Fitting a small binder to a Nocardia oxidoreductase

The chemical problem at this site is one of mixed character. The target, an oxidoreductase from Nocardia or possibly one domain of it, presents strands and loops with exposed greasy side chains beside a helical stretch crowded with charges. Our 87-residue helical minibinder had to lie against both.

The target sequence: MADWVRTHTGVEGFVEPKTTVTDVTVVLVAADGEWTRRIVGERGARRLARDLRIPVYDVGKTGYPQRMRDYDARRRIERKHALERELGED

The starting binder: SSPEFIALMRLLLARLEEHEGDDEAFDEMLDLYLENASPEDRKEFLRKIKEALREAEEKEGKLSESARESVMESAQAEVMREYLANN

Structure prediction before any mutation:
């Protein structure tokens, strides 16, 4: 997690509540919209901003940033094109 | 496979099952699966998709673009569910 923050620019954290299937998670979002999800637990979530020296938000209050949605839209198109190429290569 | 990868896949499967048409959960789950798939798992994944498309075309004839996409997504979801059931 800290390594991902060190290798990306302008990282912000978005904390998601625990569910019946997993503990508290964080979504780390870089300036270009690239993102990753990590399991941190309630204790880890309370320490994120200090430990990583980044802004951290509650996703229920802020939602996810638009740059993340834009990144996802590009990734979806790219993934579909890659899959269609592989299906045609047989 | 790492315990975290499996836990995240289960989280996303639960979202997908709760929320009909959650394209973002499906896309993330697919990305996680393909990032962690062995070369053998990836080949089997593609083979299963091709098989599902062939079977649908044998029954229905030429598929519309939306029907083709639906068949592919169902096959992808089934492969990922089977993977989680075995791990």
């Amino acid at each position: 997690m800290a390594d991902w923050v060190r290798t990306h620019t302008g990282v912000e954290g978005f904390v998601e509540p625990k569910t019946t299937v997993t503990d508290v998670t964080v979504v780390l979002v870089a300036a270009d919209g690239e993102w990753t999800r990590r399991i941190v637990g309630e204790r880890g979530a309370r320490r994120l901003a200090r430990d990583l020296r980044i802004p951290v938000y509650d996703v229920g209050k802020t939602g996810y940033p638009q740059r993340m949605r834009d990144y996802d839209a590009r990734r979806r198109i790219e993934r579909k094109h890659a899959l269609e190429r592989e299906l045609g290569e047989d | 496979s790492s315990p975290e990868f499996i836990a995240l896949m289960r989280l996303l499967l639960a979202r997908l099952e709760e929320h009909e048409g959650d394209d973002e959960a499906f896309d993330e789950m697919l990305d996680l699966y393909l990032e962690n798939a062995s070369p053998e798992d990836r080949k089997e994944f593609l083979r299963k998709i091709k098989e599902a498309l062939r079977e649908a075309e044998e029954k229905e004839g030429k598929l519309s673009e939306s029907a083709r996409e639906s068949v592919m997504e169902s096959a992808q979801a089934e492969v990922m569910r089977e993977y989680l059931a075995n791990n």

Every structure and outcome here was computed, by rating modelled interfaces, and none was measured. Mutations are always in the binder, and the residues named as their contact partners belong to the target.

We began with R15Y, E28K and R68F. R15 paired with the target's E16, E28 lay on W35 and paired with R37, and R68 paired with E84. Predicted engagement of the target waned sharply, and no reliable pose emerged. Removing these salt bridges, and facing R37 with a lysine, probably cost too much.

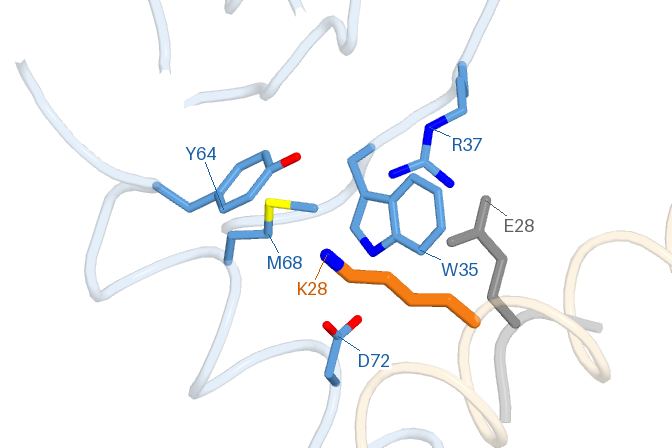
E28K near W35 and R37, with the old side chain gray, the new one orange and target residues blue. Here and below, any dashes link polar atoms that lie close in one sampled model; the text goes by what most predictions agree on, which may be fewer bonds.

Next came D27N and R42M. D27 formed salt bridges with the target's R76 and R79, and R42 with E86. There was reason to expect binding neither stronger nor weaker. N27 still lay against both arginines and hydrogen-bonded to R79, while M42 had no steady partner. A neutral amide could apparently stand in here, perhaps helped by new packing elsewhere. We kept the starting design.

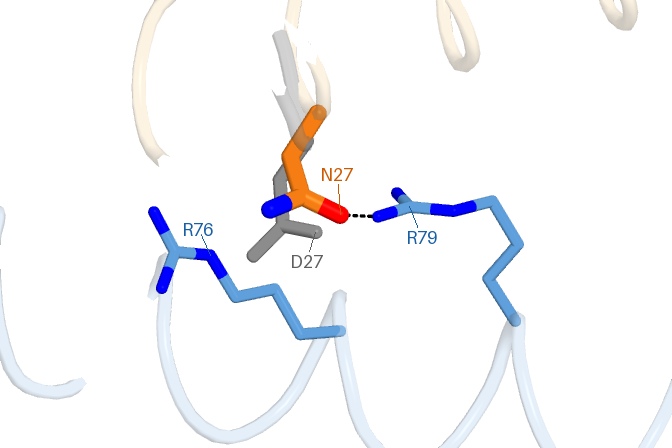
D27N with the target's R76 and R79.

Then we tried E28Y, D31Q and L46H. E28 met W35 and R37, D31 paired with R75 and R79, and L46 rested on E86. Predicted affinity fell far below that of the best design so far. The binder's placement became uncertain, plausibly because acids facing the target's arginines were gone.

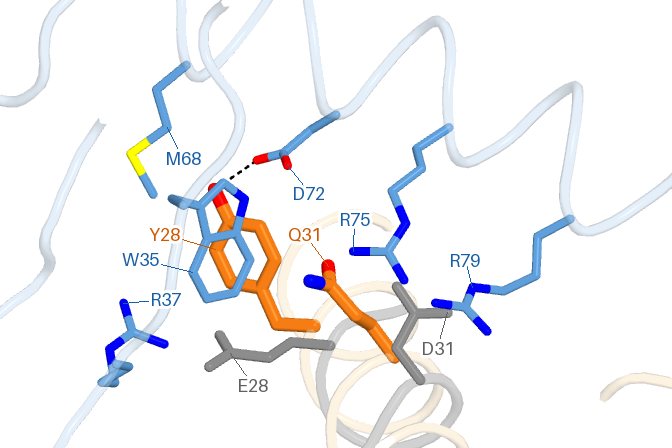
E28Y and D31Q near the target's W35, R37, R75 and R79.

The following design carried R10A and E69R. R10 only grazed the target's V21, while E69 paired with K80. This binder was predicted to bind much more weakly, with no convincing pose. Putting arginine opposite lysine seemed the likelier culprit.

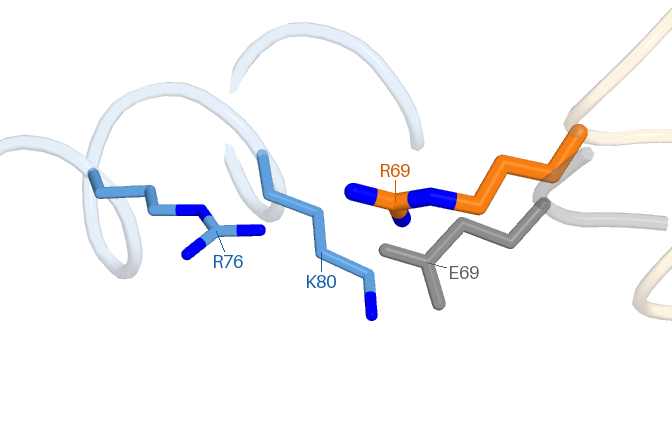
E69R near the target's R76 and K80.

Consider E4D, L12V and D27E. E4 lay on the target's I39 and hydrogen-bonded to its backbone, L12 brushed R37, and D27 bridged R76 and R79. What we got was a decline in predicted binding. D4 lost steady contact, V12 still brushed R37, and E27 touched R76 but kept its salt bridge only with R79. The charges were unchanged, so side-chain length probably mattered.

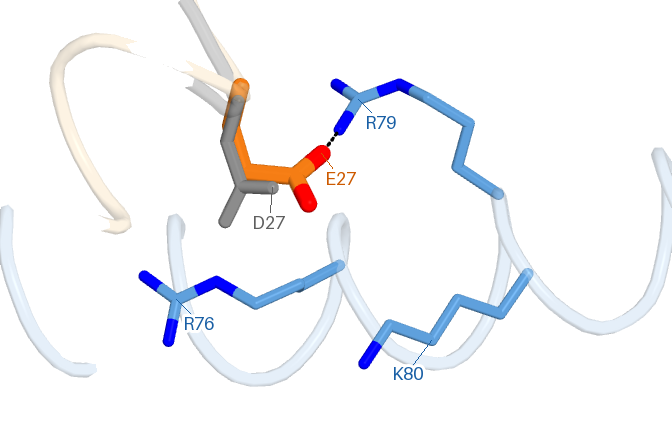
D27E beside the target's R76, R79 and K80.

We turned to K50N and M72F. K50 lay along the target's L87 and paired with D90, and M72 covered L83 and L87. In predicted binding, this was a step backward. N50 hardly reached L87; F72 kept both leucines, but the binder's R68 lost E84. Either the shorter amide or the bulky ring could have been responsible.

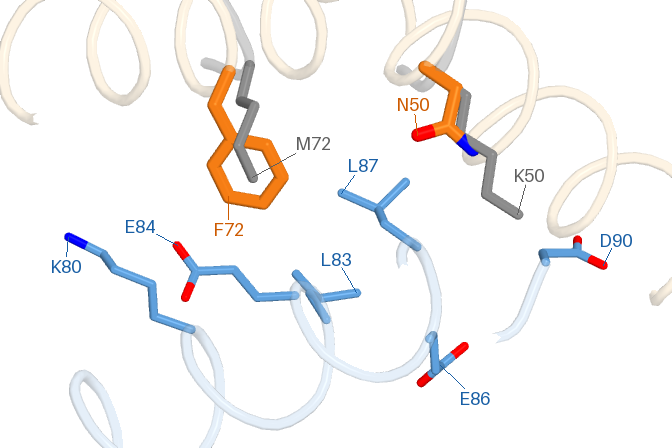
M72F and K50N near the target's L83, E84, L87 and D90.

D23V, D31Q and K50Y came together. D23 paired with the target's R76, D31 with R75 and R79, and K50 with D90. Modelled engagement weakened greatly, leaving no trustworthy pose. Their combined loss of charge pairing was a plausible cause.

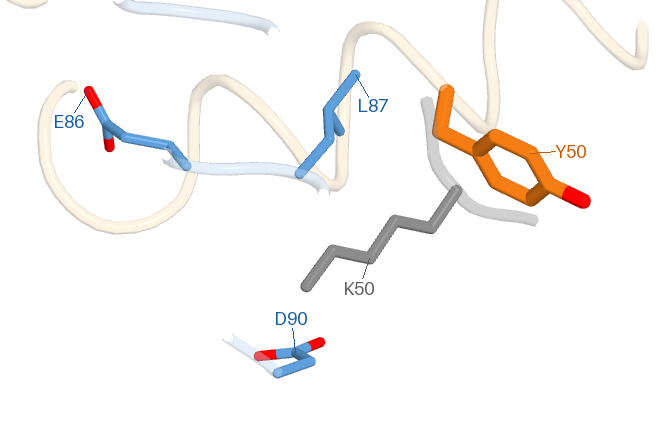
K50Y, laid onto the earlier design's pose, near the target's E86, L87 and D90.

Next were E24G and D41E. E24 sat near a like charge, the target's D72, and D41 had no steady partner. We had reason to expect stronger binding. Neither new residue made steady contact, so relief of repulsion was the natural inference, though D41E could have contributed. This became the best design so far.

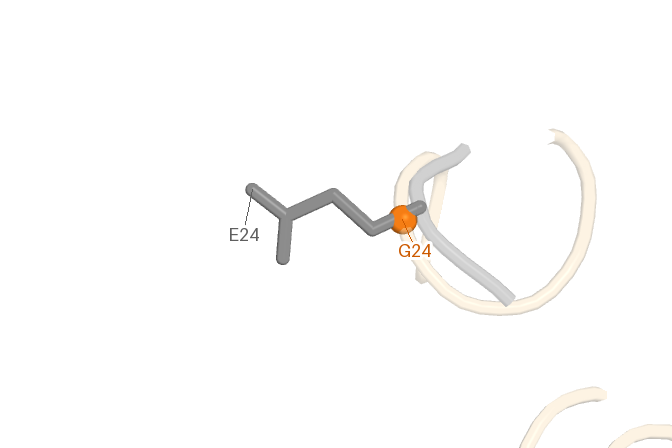
E24G, with no target residue close enough to be drawn.

On that background we made L30F and D31N. L30 leaned on the target's R79, and D31 paired with R75 and R79. Predicted affinity dropped steeply, and the model found no dependable pose. A ring crowding R79, the lost charge, or both might explain it.

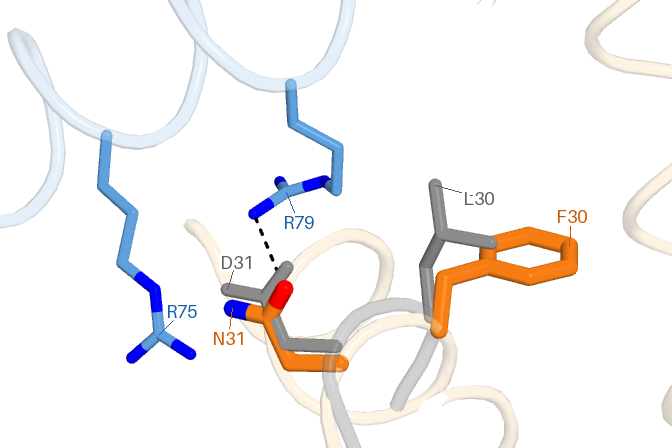
D31N and L30F with the target's R75 and R79.

Then came E20P, in a loop with no steady target contact, and M72I, where methionine covered L83 and L87. This binder was predicted to bind more strongly. P20 remained unengaged, and I72 rested on L83. The binder's L46 gained L87 and its E73 paired with R76, while its D23 and K50 lost their salt bridges. Proline may have stiffened the loop, or isoleucine let the helices settle differently. We carried both forward.

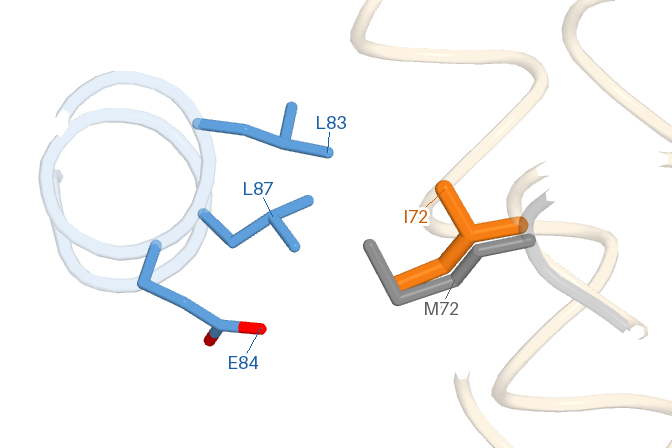
M72I near the target's L83, E84 and L87.

We next introduced L11Q and K62P. L11 rested on the target's T22, and K62 lay in a loop without a steady partner. The result was a decline in computed binding. Q11 touched T22 and I39 and hydrogen-bonded to the backbone of the target's D23, while P62 made no lasting contact. The binder's E4, however, lost R38 and I39, perhaps outweighing the new bond.

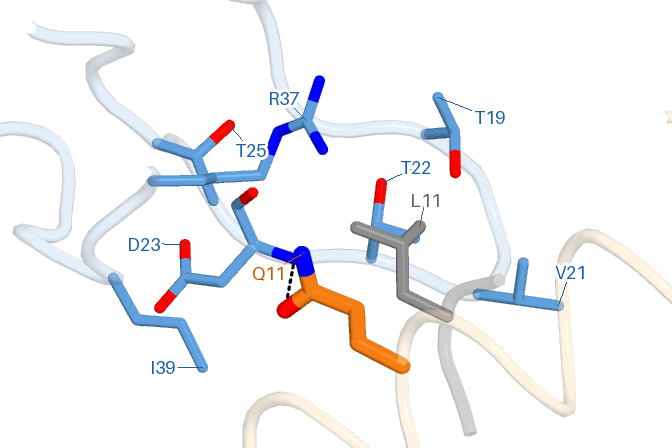
L11Q among the target's V21, T22, D23 and I39.

L11Q appeared again, with D23E and Y33F. Besides L11 on T22, the binder's D23 only skimmed R76, and Y33 had no steady partner. This too was predicted to be a step backward. Q11 repeated its contacts, the other positions changed little, and E4 again lost its packing on I39. Suspicion therefore fell on the shared glutamine.

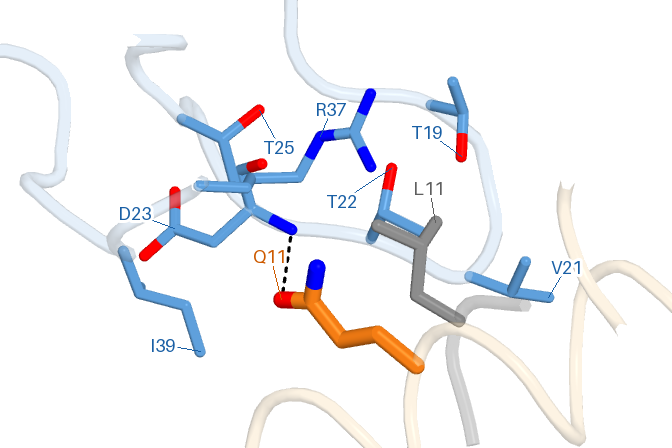
L11Q near the target's T22, D23 and I39.

Now take L11W and R42N, replacing the leucine on the target's T22 and the arginine paired with E86. Predicted engagement fell away markedly. W11 hydrogen-bonded to T22 and reached T25 and R37, while N42 lost E86. The binder's E4 gave up I39 for a salt bridge with R38, suggesting that the large ring shifted the first helix.

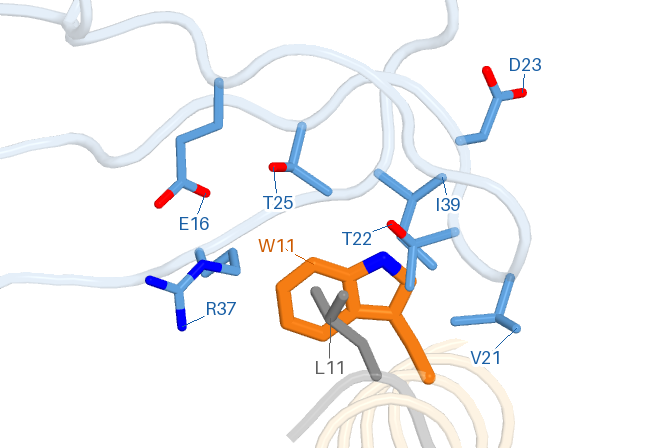
W11 from the L11W mutation, among the target's T22, T25 and R37.

Another design combined E28F and L46P. E28 met the target's W35 and R37, and L46 lay on E86 and L87. Far weaker binding was expected, and no pose was convincing. Phenylalanine cannot form the salt bridge, and proline probably disturbed the third helix.

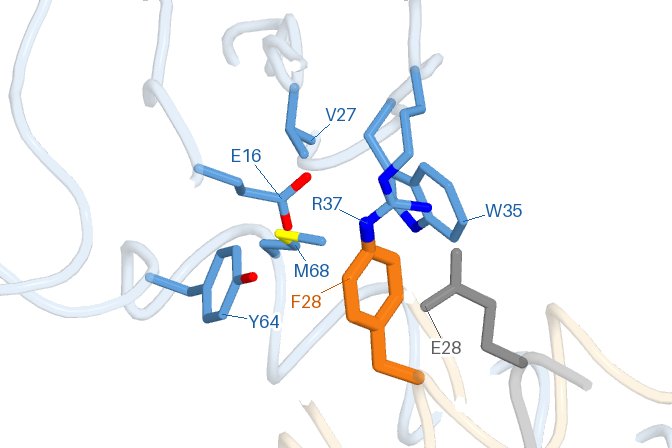
E28F near the target's W35 and R37.

We then made L11A and D27E, where leucine touched the target's T22 and aspartate bridged R76 and R79. Computed affinity decreased greatly. A11 still touched T22, but E27 again paired only with R79; the binder's E73 lost R76 and its I72 lost L83. Alanine probably filled too little space, and glutamate again seemed too long.

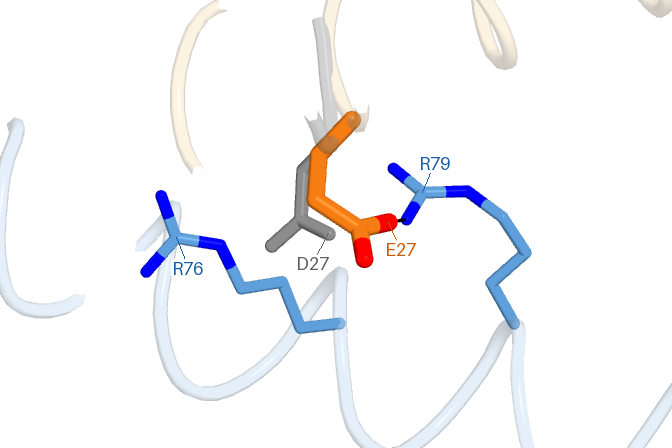
D27E with the target's R76 and R79.

E28M, D31T and I72M followed. E28 met the target's W35 and R37, D31 paired with R75 and R79, and I72 rested on L83. This binder was predicted to bind far more weakly, without a settled pose. Methionine at 72 had been compatible with a pose before, which pointed toward the missing acids.

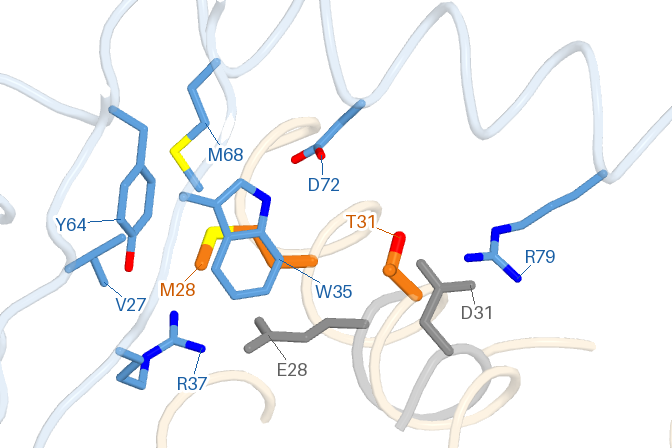
E28M and D31T near the target's W35, R37 and R79.

Next we introduced L12A, D31N and E60D. L12 brushed the target's R37, D31 paired with R75 and R79, and E60 had no steady partner. We got an improvement in predicted binding, and a new best design so far. A12 and D60 made no steady contact. N31 lay against R75, which now paired with the binder's E35, and L11 regained V21, although R42 lost E86 and I72 loosened from L83. E35 may have taken over for the missing acid. Charge at 31 was evidently dispensable here, casting more suspicion on L30F earlier.

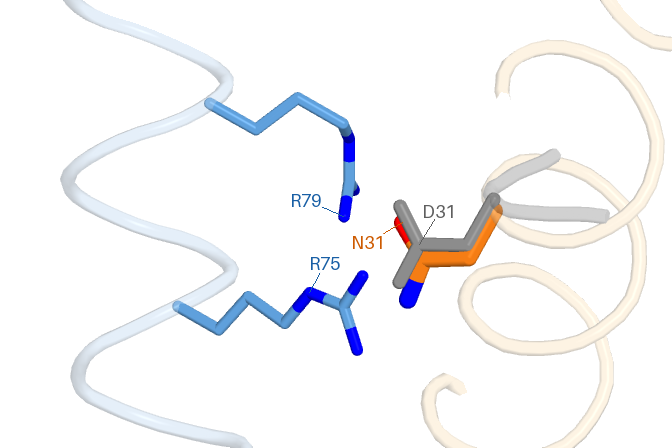
D31N with the target's R75 and R79.

From there we tried E28R, K50D and E73D. E28 met the target's W35 and R37, K50 lay on L87, and E73 paired with R76. In modelled binding, this was a long step backward. R28 kept W35 but lost R37, D50 scarcely touched L87, and D73 lost R76. Reversed charge and shortened reach probably both hurt.

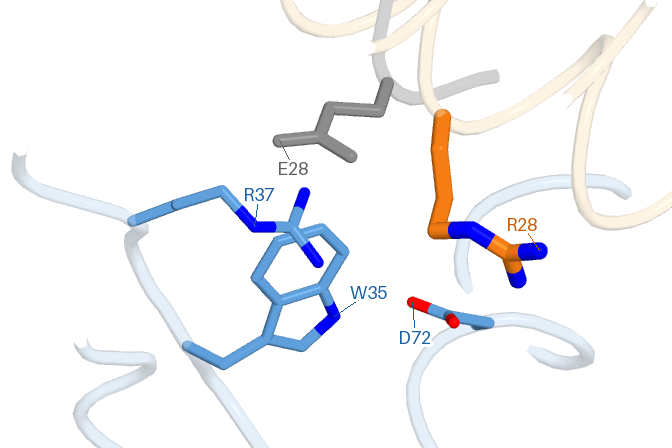
E28R near the target's W35, R37 and D72.

We also made E4L, L34F and I72R. E4 lay on the target's R38 and I39 and bonded to the I39 backbone, L34 leaned on R79, and I72 skimmed L83, E84 and L87. Predicted engagement waned drastically, and no reliable pose remained. Leucine cannot make that hydrogen bond, and the other mutations brought bulk and charge to places that may not have suited them.

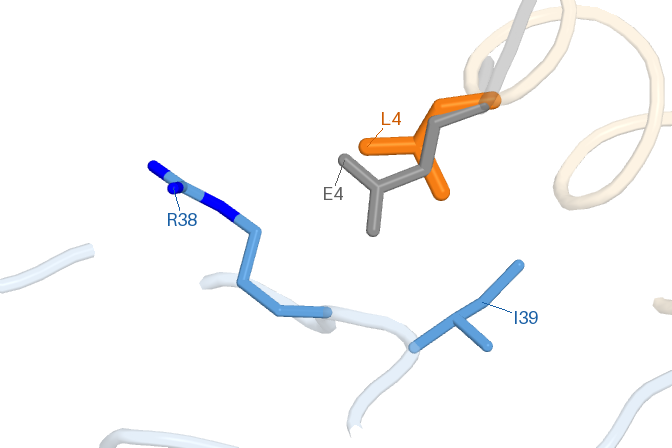
E4L, laid onto the earlier design's pose, beside the target's R38 and I39.

The best design overall thus carried L12A, E20P, E24G, D31N, D41E, E60D and M72I. It was predicted to bind far better than the start, with a confidently modelled interface.

Its sequence: SSPEFIALMRLALARLEEHPGDDGAFDEMLNLYLENASPEERKEFLRKIKEALREAEEKDGKLSESARESVIESAQAEVMREYLANN

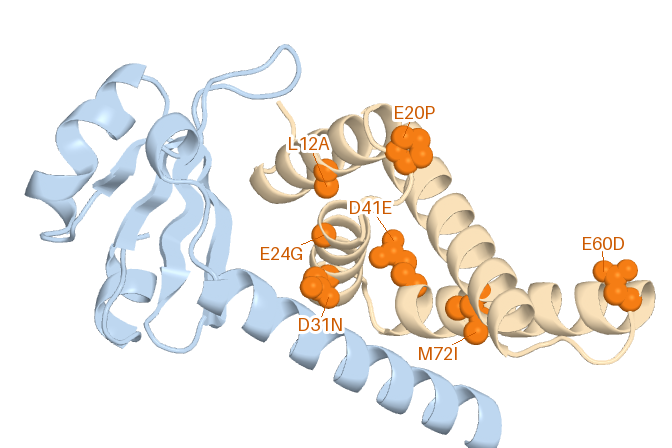
The final complex, target pale blue and binder pale orange, with side chains that differ from the start as orange spheres.

So what does this target want? Mutations always came in groups, so each lesson is an inference. On the strands and loops, the predictions favor glutamate at binder position 28, against W35 and R37; every design that replaced it fared far worse. They favor glutamate at 4, reaching the I39 backbone, and leucine at 11, on V21 and T22, over glutamine, tryptophan or alanine. The binder's L8 and R15 complete this side, meeting I39 and E16.

Along the target's helix, the predictions favor a short aspartate at binder position 27 for R76 and R79, with asparagine tolerated, and glutamates at 35, 69 and 73 for R75, K80 and R76. Position 31 can be asparagine, and R68 supplies a partner for E84. Leucines at 30 and 34 cushion R79, while L46, K50 and L53 cover the target's L87. The predictions argue against like charges facing each other, as at 24, against aromatic rings replacing interface leucines, and against changing an acid's length where it already reaches its partner.